Reshaping a nanobody against a DUF2250 protein

The target is a DUF2250 domain-containing protein from Thermoprotei, possibly just one domain of it: MKLNKRLLSTYLILYSIFGEKEFNIGEALDVLKLFSSRKIAIKDLKRLWKMGFLNRINNYSFKVVKPEKAFAKHLIEYISSRISRRIRSANIKGEVQLVGERIIVKLENPPPFSSQLIAFEKL

The starting binder is a 122-residue nanobody: QVQLQESGGGLVQAGGSLRLSCAASGTIIEDYLPGWYRQAPGKERELVASIYDDWLPEYADSVKGRFTISRDNAKNTVYLQMNSLKPEDTAVYYCAVRPLGFRLGRSGYRYWGQGTQVTVSS

Predicted complex (target, then binder):
Amino acid sequence: MKLNKRLLSTYLILYSIFGEKEFNIGEALDVLKLFSSRKIAIKDLKRLWKMGFLNRINNYSFKVVKPEKAFAKHLIEYISSRISRRIRSANIKGEVQLVGERIIVKLENPPPFSSQLIAFEKL
Amino acid sequence: QVQLQESGGGLVQAGGSLRLSCAASGTIIEDYLPGWYRQAPGKERELVASIYDDWLPEYADSVKGRFTISRDNAKNTVYLQMNSLKPEDTAVYYCAVRPLGFRLGRSGYRYWGQGTQVTVSS
């Protein structure tokens, strides 16, 4: 993940001001000019969009992706890998699959909890 | 105070190309959303293309792959490269710029040019 402190703070500033509401790039630049040059702010907006921290609505407006969804996108493969390594090292019979935005973990004895990110199913 | 002057229109055969230019004065258009619009006789004015930055273009479906909008902020100018022209592209083409930002909450106002005629003969 190439998310540095400047990009992360820029993301958080935008989220704190706009929430999940639509904003145009001029509104974003009005905010970000307090922290950087116009050129840097435009570059950071492009990087945040490419990394999945902003959703583009049209050619001049955006919405901020809420933190749990944005960070899940960057960490989902790592989380899946952690589960797979643990299953293997503990000699647990199971499978781990990435399906869309969810991790499906199939176990002989699945735990009694689940989430929108991780679902447990019986083998 | 914003003035827009289009140029580059004319008569061209189907399959041909034209490049429209829009020179702005009275402001620096870098802070605006520029676009090209067109109006054929008896039809509503429609968006052809707009672009804030190179990674943020928008095109009407009817012109995708054939037309390219670009901007040169140093020259305060917006361009529309029109390739593979069809008779259906015949229209008056207008340049427009729209300010963005918080101060635009009650206004979607665009500054318009006078228009330039594009005629594509079959």

Residues are numbered sequentially along each chain, without an antibody numbering scheme. Structures and binding effects are all computed rather than measured, and may be mistaken.

All three binding loops meet the target. In CDR1, E30 and D31 form salt bridges with target R38, while L33 rests on target Y60. In CDR2, W55 lies against target L45, K46, W49 and F62, with Y52 and L56 packing nearby. In CDR3, R98 and L100 meet target Y60, and F102 sits on a helical patch around target F18 and V31. This design is the current lead at the outset.

Candidate 1. The variant assessed is L33N+P57N+L100H, and its predicted binding is far weaker than the current lead's. No reliable pose emerges. Both leucines pack against target Y60 in the lead, with L100 also reaching target N24, and P57 makes a backbone hydrogen bond to target R56. Polar side chains may cover the tyrosine ring poorly, though the three effects cannot be separated.

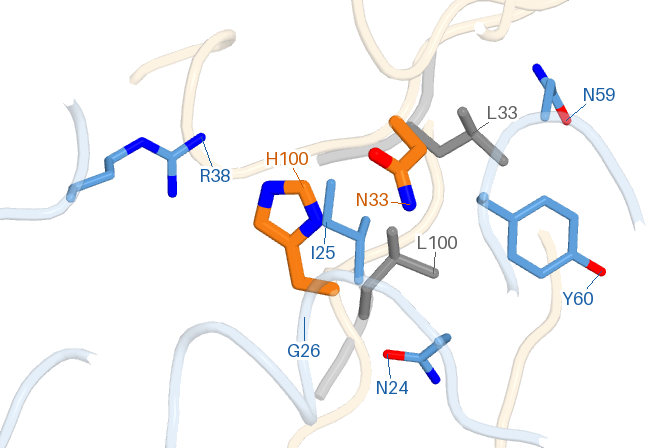
L33N and L100H laid onto the lead's pose near target N24, R38 and Y60, with old side chains gray, new ones orange and target residues blue. Each close-up shows one of several predicted models, with close polar atoms joined by dashes; a bond that most other predictions lack is treated as absent in the text.

Candidate 2. For I51R, predicted affinity is severely compromised. Binder I51 only grazes target N59, yet the variant has no dependable pose. This position usually points into a nanobody's core, so a long, charged side chain may unsettle the base of CDR2.

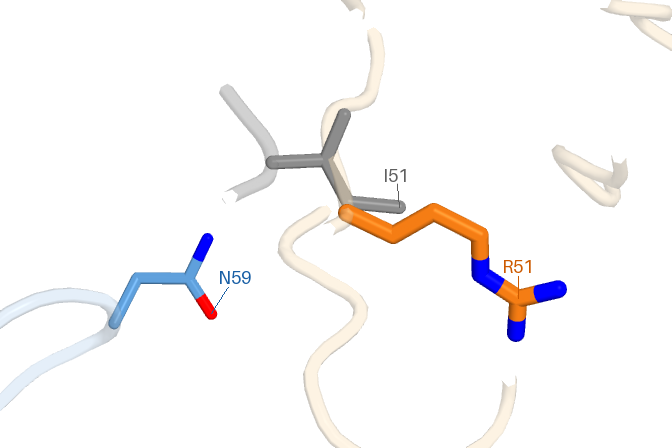
I51R beside target N59.

Candidate 3. With P57T in place, the binder is expected to outbind the current lead. The backbone hydrogen bond to target R56 gives way to light contact with target R56, N59 and Y60. Binder S50 moves its hydrogen bonds from target N59 to Y60, and binder Y52 trades its bond to target R38 for packing on that same ring. Threonine frees the backbone from proline's constraint, perhaps letting CDR2 settle. P57T is carried forward.

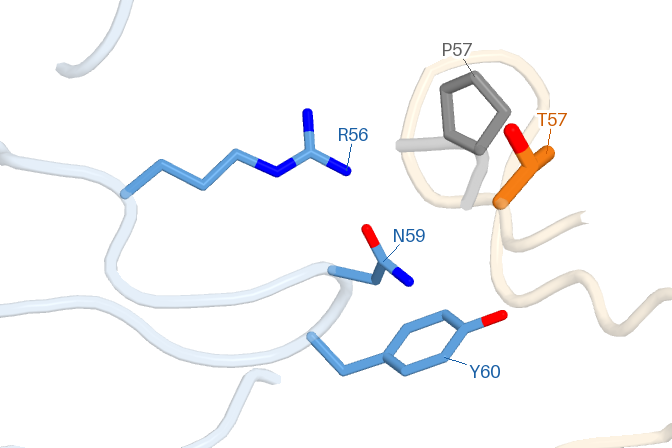
P57T with target R56, N59 and Y60.

Candidate 4. S50R+L100F makes the modelled binder much less sticky, with no convincing pose. In the lead, little S50 hydrogen-bonds to target Y60, while L100 brushes target N24, I25 and G26. Both replacements add bulk, which may crowd this part of the interface.

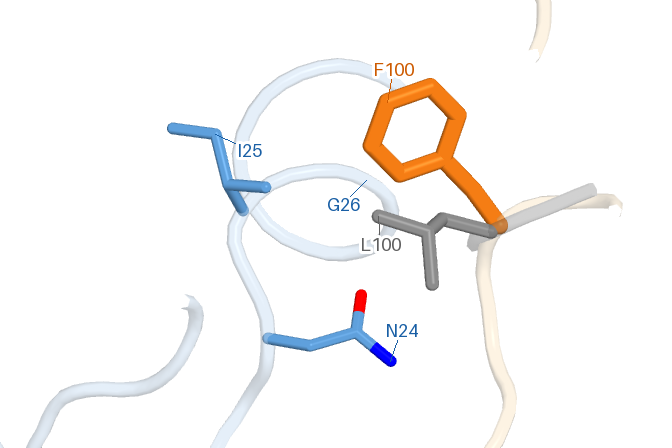
L100F laid onto the lead's pose beside target N24, I25 and G26.

Candidate 5. For E58K+R110V, the predicted verdict is better. Binder K58 keeps the glutamate's packing on target N59 and Y60 and its backbone hydrogen bond to the latter. Position 110 has no lasting target contact before or after. The contacts do not explain the gain, and both replacements join the lead.

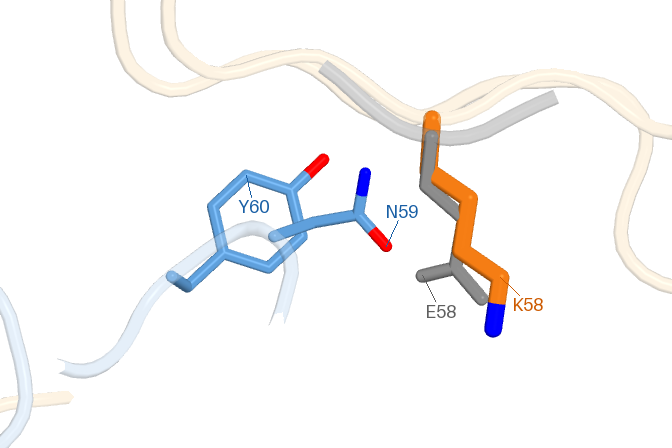
E58K next to target N59 and Y60.

Candidate 6. D53E+T57I leaves predicted affinity roughly flat. The longer acid at 53 still packs on target I42, while I57 gives up threonine's backbone hydrogen bond to target N59. Binder S50 and Y52 leave target Y60 to bond with target N59 and R38 respectively, and binder L56 gains packing on target R56. These shifts may cancel, and the lead stays.

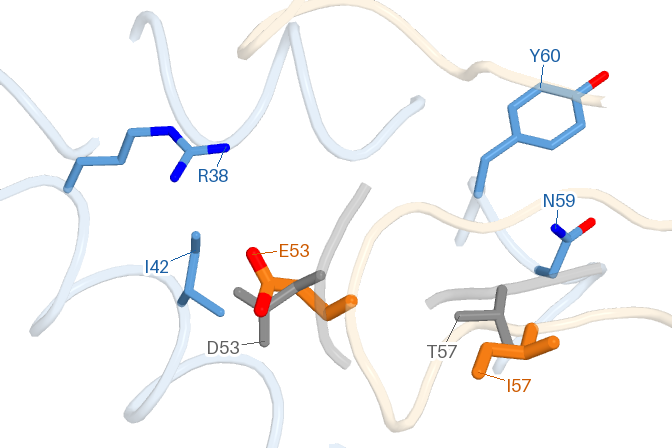
D53E and T57I among target R38, I42, N59 and Y60.

Candidate 7. Next is E30D+T57G, whose computed binding falls far below the current lead's. Shortening the binder's acid by one carbon costs its salt bridge, packing and backbone hydrogen bond with target R38. G57 loses the bond to target N59 and only skims that residue and target R56. Shorter reach and a floppier CDR2 could both contribute.

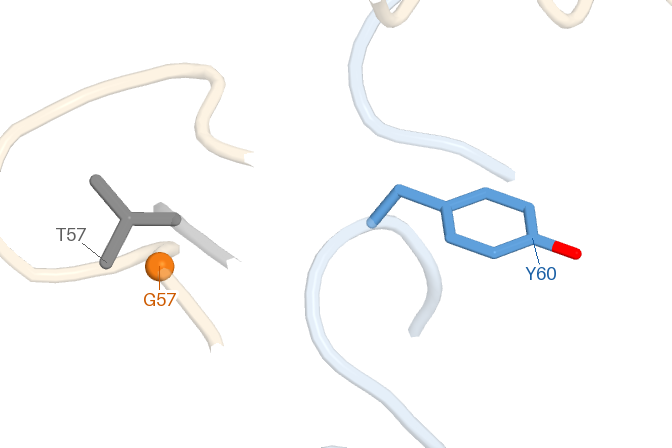
T57G near target Y60.

Candidate 8. With D53E+T57P+S107G, expected affinity is badly reduced. Binder E53 keeps its packing on target I42, P57 loses the bond to target N59, and position 107 stays clear of the target. Neighboring contacts shift as in candidate 6, so they cannot explain the drop. Proline is a plausible suspect, since removing it helped in candidate 3, but it is not isolated here.

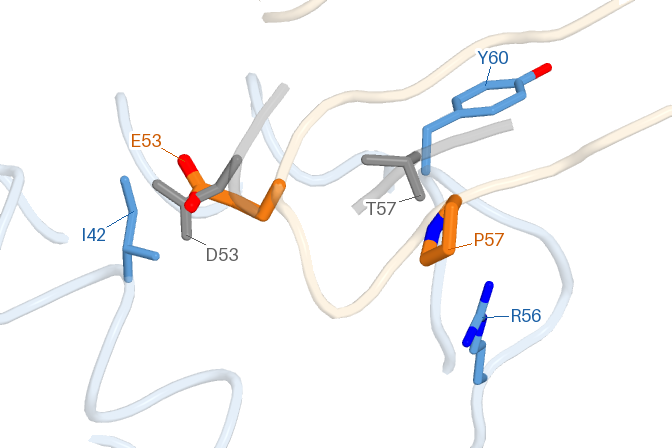
T57P and D53E with target I42, R56 and Y60.

Candidate 9. Carrying E30I+P99Y+G105R, the binder is predicted to outperform the current lead. Binder I30 cannot form a salt bridge, but keeps the packing and backbone hydrogen bond with target R38. Together with candidate 7, this suggests that contact matters more here than charge. Binder Y99 newly grazes target D30, and R105 makes no persistent contact. The S50, Y52 and L56 shifts of candidates 6 and 8 recur, so they are a poor guide to outcome. All three replacements are kept, with none credited individually.

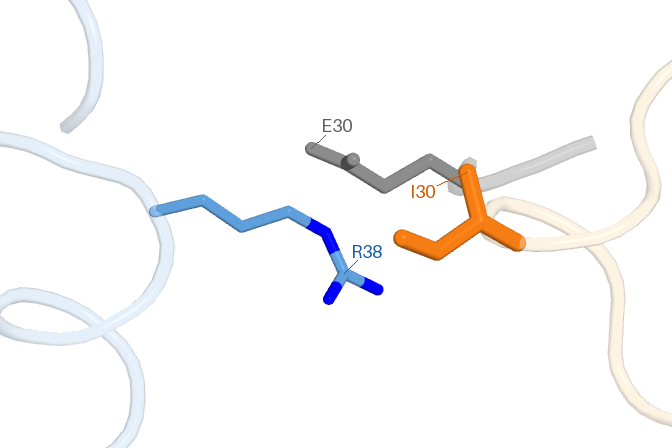
E30I against target R38.

Candidate 10. Y52N+G101L leaves the binder far less adhesive in the model, and without a trustworthy pose. In the lead, Y52 packs on target I25 and L29 and hydrogen-bonds to target R38, a combination asparagine is probably too short to manage. Leucine also adds bulk where G101 brings the backbone close enough to bond with target N24.

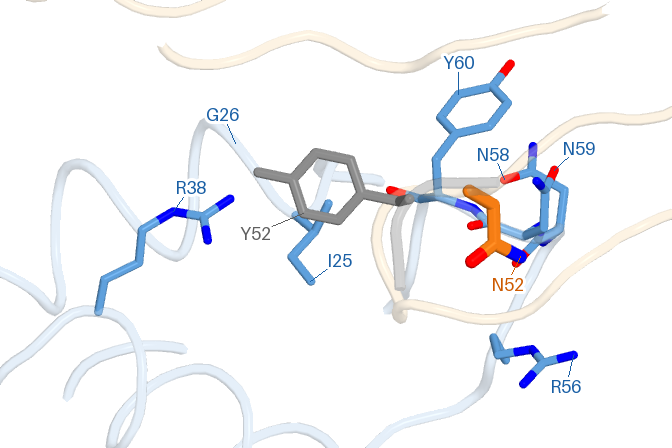
Y52N laid onto the lead's pose near target I25, R38 and Y60.

Candidate 11. For G101R, the computed call is much worse. The arginine gains a salt bridge with target D30, but sits near the like charge of target K33 and loses glycine's backbone bond to target N24. Next door, binder F102 loses its packing on target F18 and D30 and its backbone bond to the latter. One new charge pair apparently cannot pay for a disturbed CDR3.

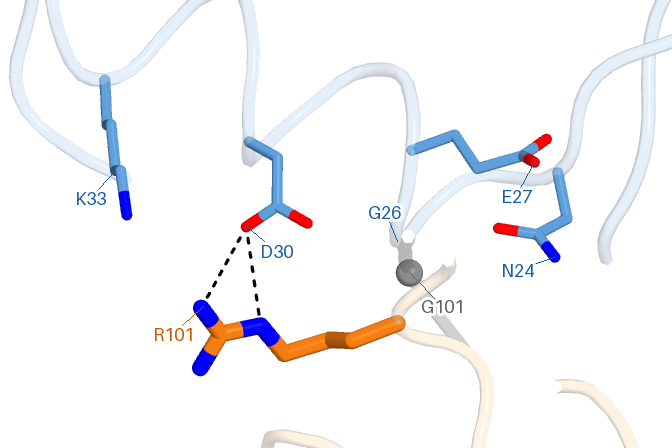
G101R among target N24, E27, D30 and K33.

Candidate 12. Y52I+D53T+L100N sends predicted affinity sharply down, and no credible pose is found. Isoleucine keeps position 52 hydrophobic but lacks the ring and the hydroxyl that could reach target R38. Asparagine replaces a leucine packed on target N24 and Y60, while D53 has only slight contact with target I42 to lose. Positions 52 and 100 seem the likelier causes.

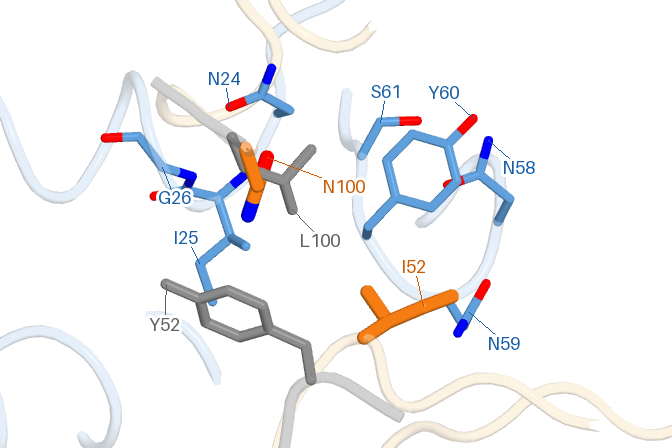
Y52I and L100N laid onto the lead's pose near target N24, I25 and Y60.

Candidate 13. The variant under test is L56R+R98I, and its modelled binding is much weaker than the current lead's. Its pose is unresolved. Binder L56 packs on target R56, N59 and F62, so arginine would put positive charge beside positive charge. Isoleucine at 98 cannot supply the side-chain hydrogen bonding that arginine offers target Y60. Either could be costly.

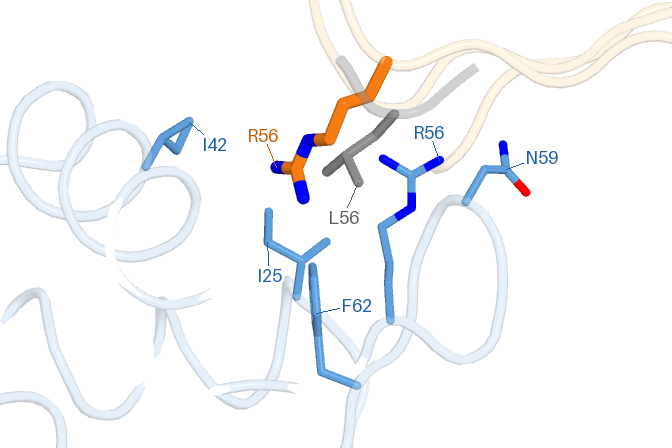
L56R laid onto the lead's pose beside target R56, N59 and F62.

Candidate 14. For Y52E+L56M, predicted affinity is heavily impaired, with no well-defined pose. Glutamate might pair with target R38, but it would bring charge to hydrophobic target I25 and L29. Methionine is a milder change against target F62, so losing the tyrosine is the more likely problem.

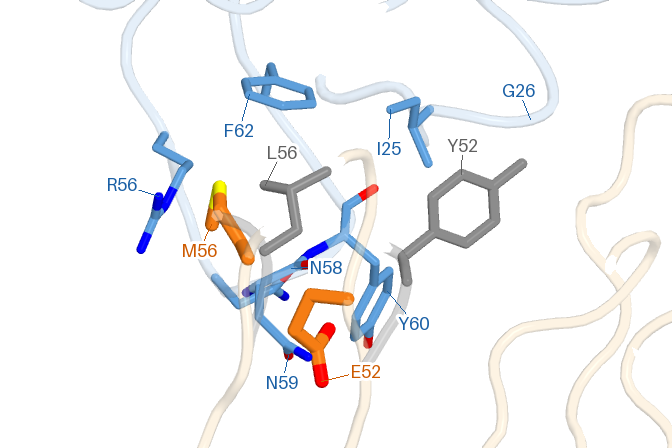
Y52E and L56M laid onto the lead's pose near target I25, R56 and F62.

Candidate 15. With S50R+G101E+F102Y, the binder is expected to trail the current lead by a wide margin. No pose is dependable. Arginine displaces the small serine bonded to target N59, and glutamate lands near acidic target E27 and D30. Tyrosine adds a hydroxyl where F102 packs on target F18, E27, D30 and V31. Crowding and repulsion are both plausible.

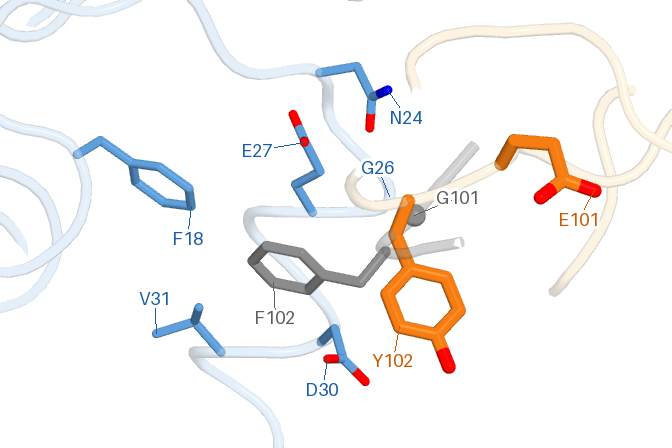
F102Y and G101E with target F18, E27, D30 and V31.

Candidate 16. R98E+G101S makes the binder less sticky in the prediction. Binder E98 loses arginine's hydrogen bond and packing with target Y60, and S101 bonds to target D30 instead of N24. Binder S50 and Y52 swing back to target Y60, and binder L56 loses its packing on target R56. The new contacts apparently fall short of replacing the old, so the lead stands.

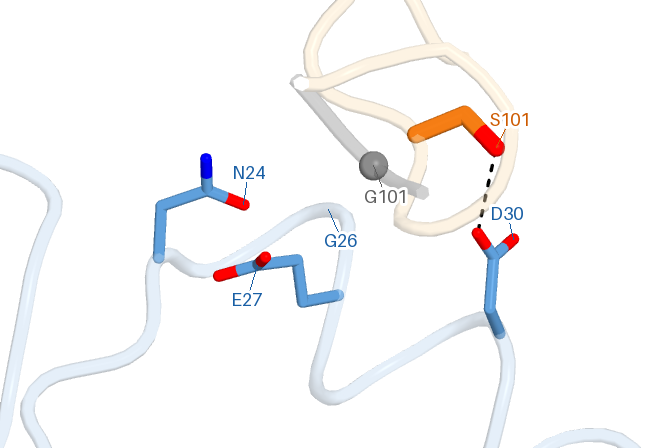
G101S near target N24, E27 and D30.

The best design is candidate 9, which carries E30I+P57T+E58K+P99Y+G105R+R110V relative to the start. It is predicted to bind far better than the starting nanobody, with moderate confidence in its interface.

Its sequence is: QVQLQESGGGLVQAGGSLRLSCAASGTIIIDYLPGWYRQAPGKERELVASIYDDWLTKYADSVKGRFTISRDNAKNTVYLQMNSLKPEDTAVYYCAVRYLGFRLRRSGYVYWGQGTQVTVSS

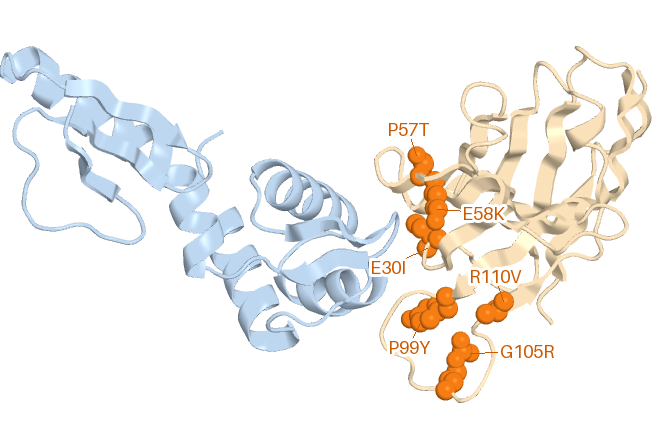
The final complex, with the target pale blue, the binder pale orange and side chains that differ from the start as orange spheres.

For this target, the predictions favor hydrophobic packing edged with hydrogen bonds. Binder W55 covers target I42, L45, K46, W49 and F62, although it was never varied. Binder Y52 offers a ring to target I25 and L29 and a hydroxyl to target R38, while L56 meets target F62 and F102 covers the patch at target F18 and V31. Around target Y60, the favored set is L33, L100 and a long, hydrogen-bonding R98. Most of these were changed only in combination, so their individual importance is inferred.

The predictions also favor small residues at binder 50 and 101, serine and glycine respectively, and threonine over proline at 57. Position 30 seems to need contact with target R38 but no charge, with binder D31 still supplying a salt bridge. They argue against arginine at binder 50, 51 or 101, against giving up the tyrosine at 52, and against polar replacements for the packing leucines.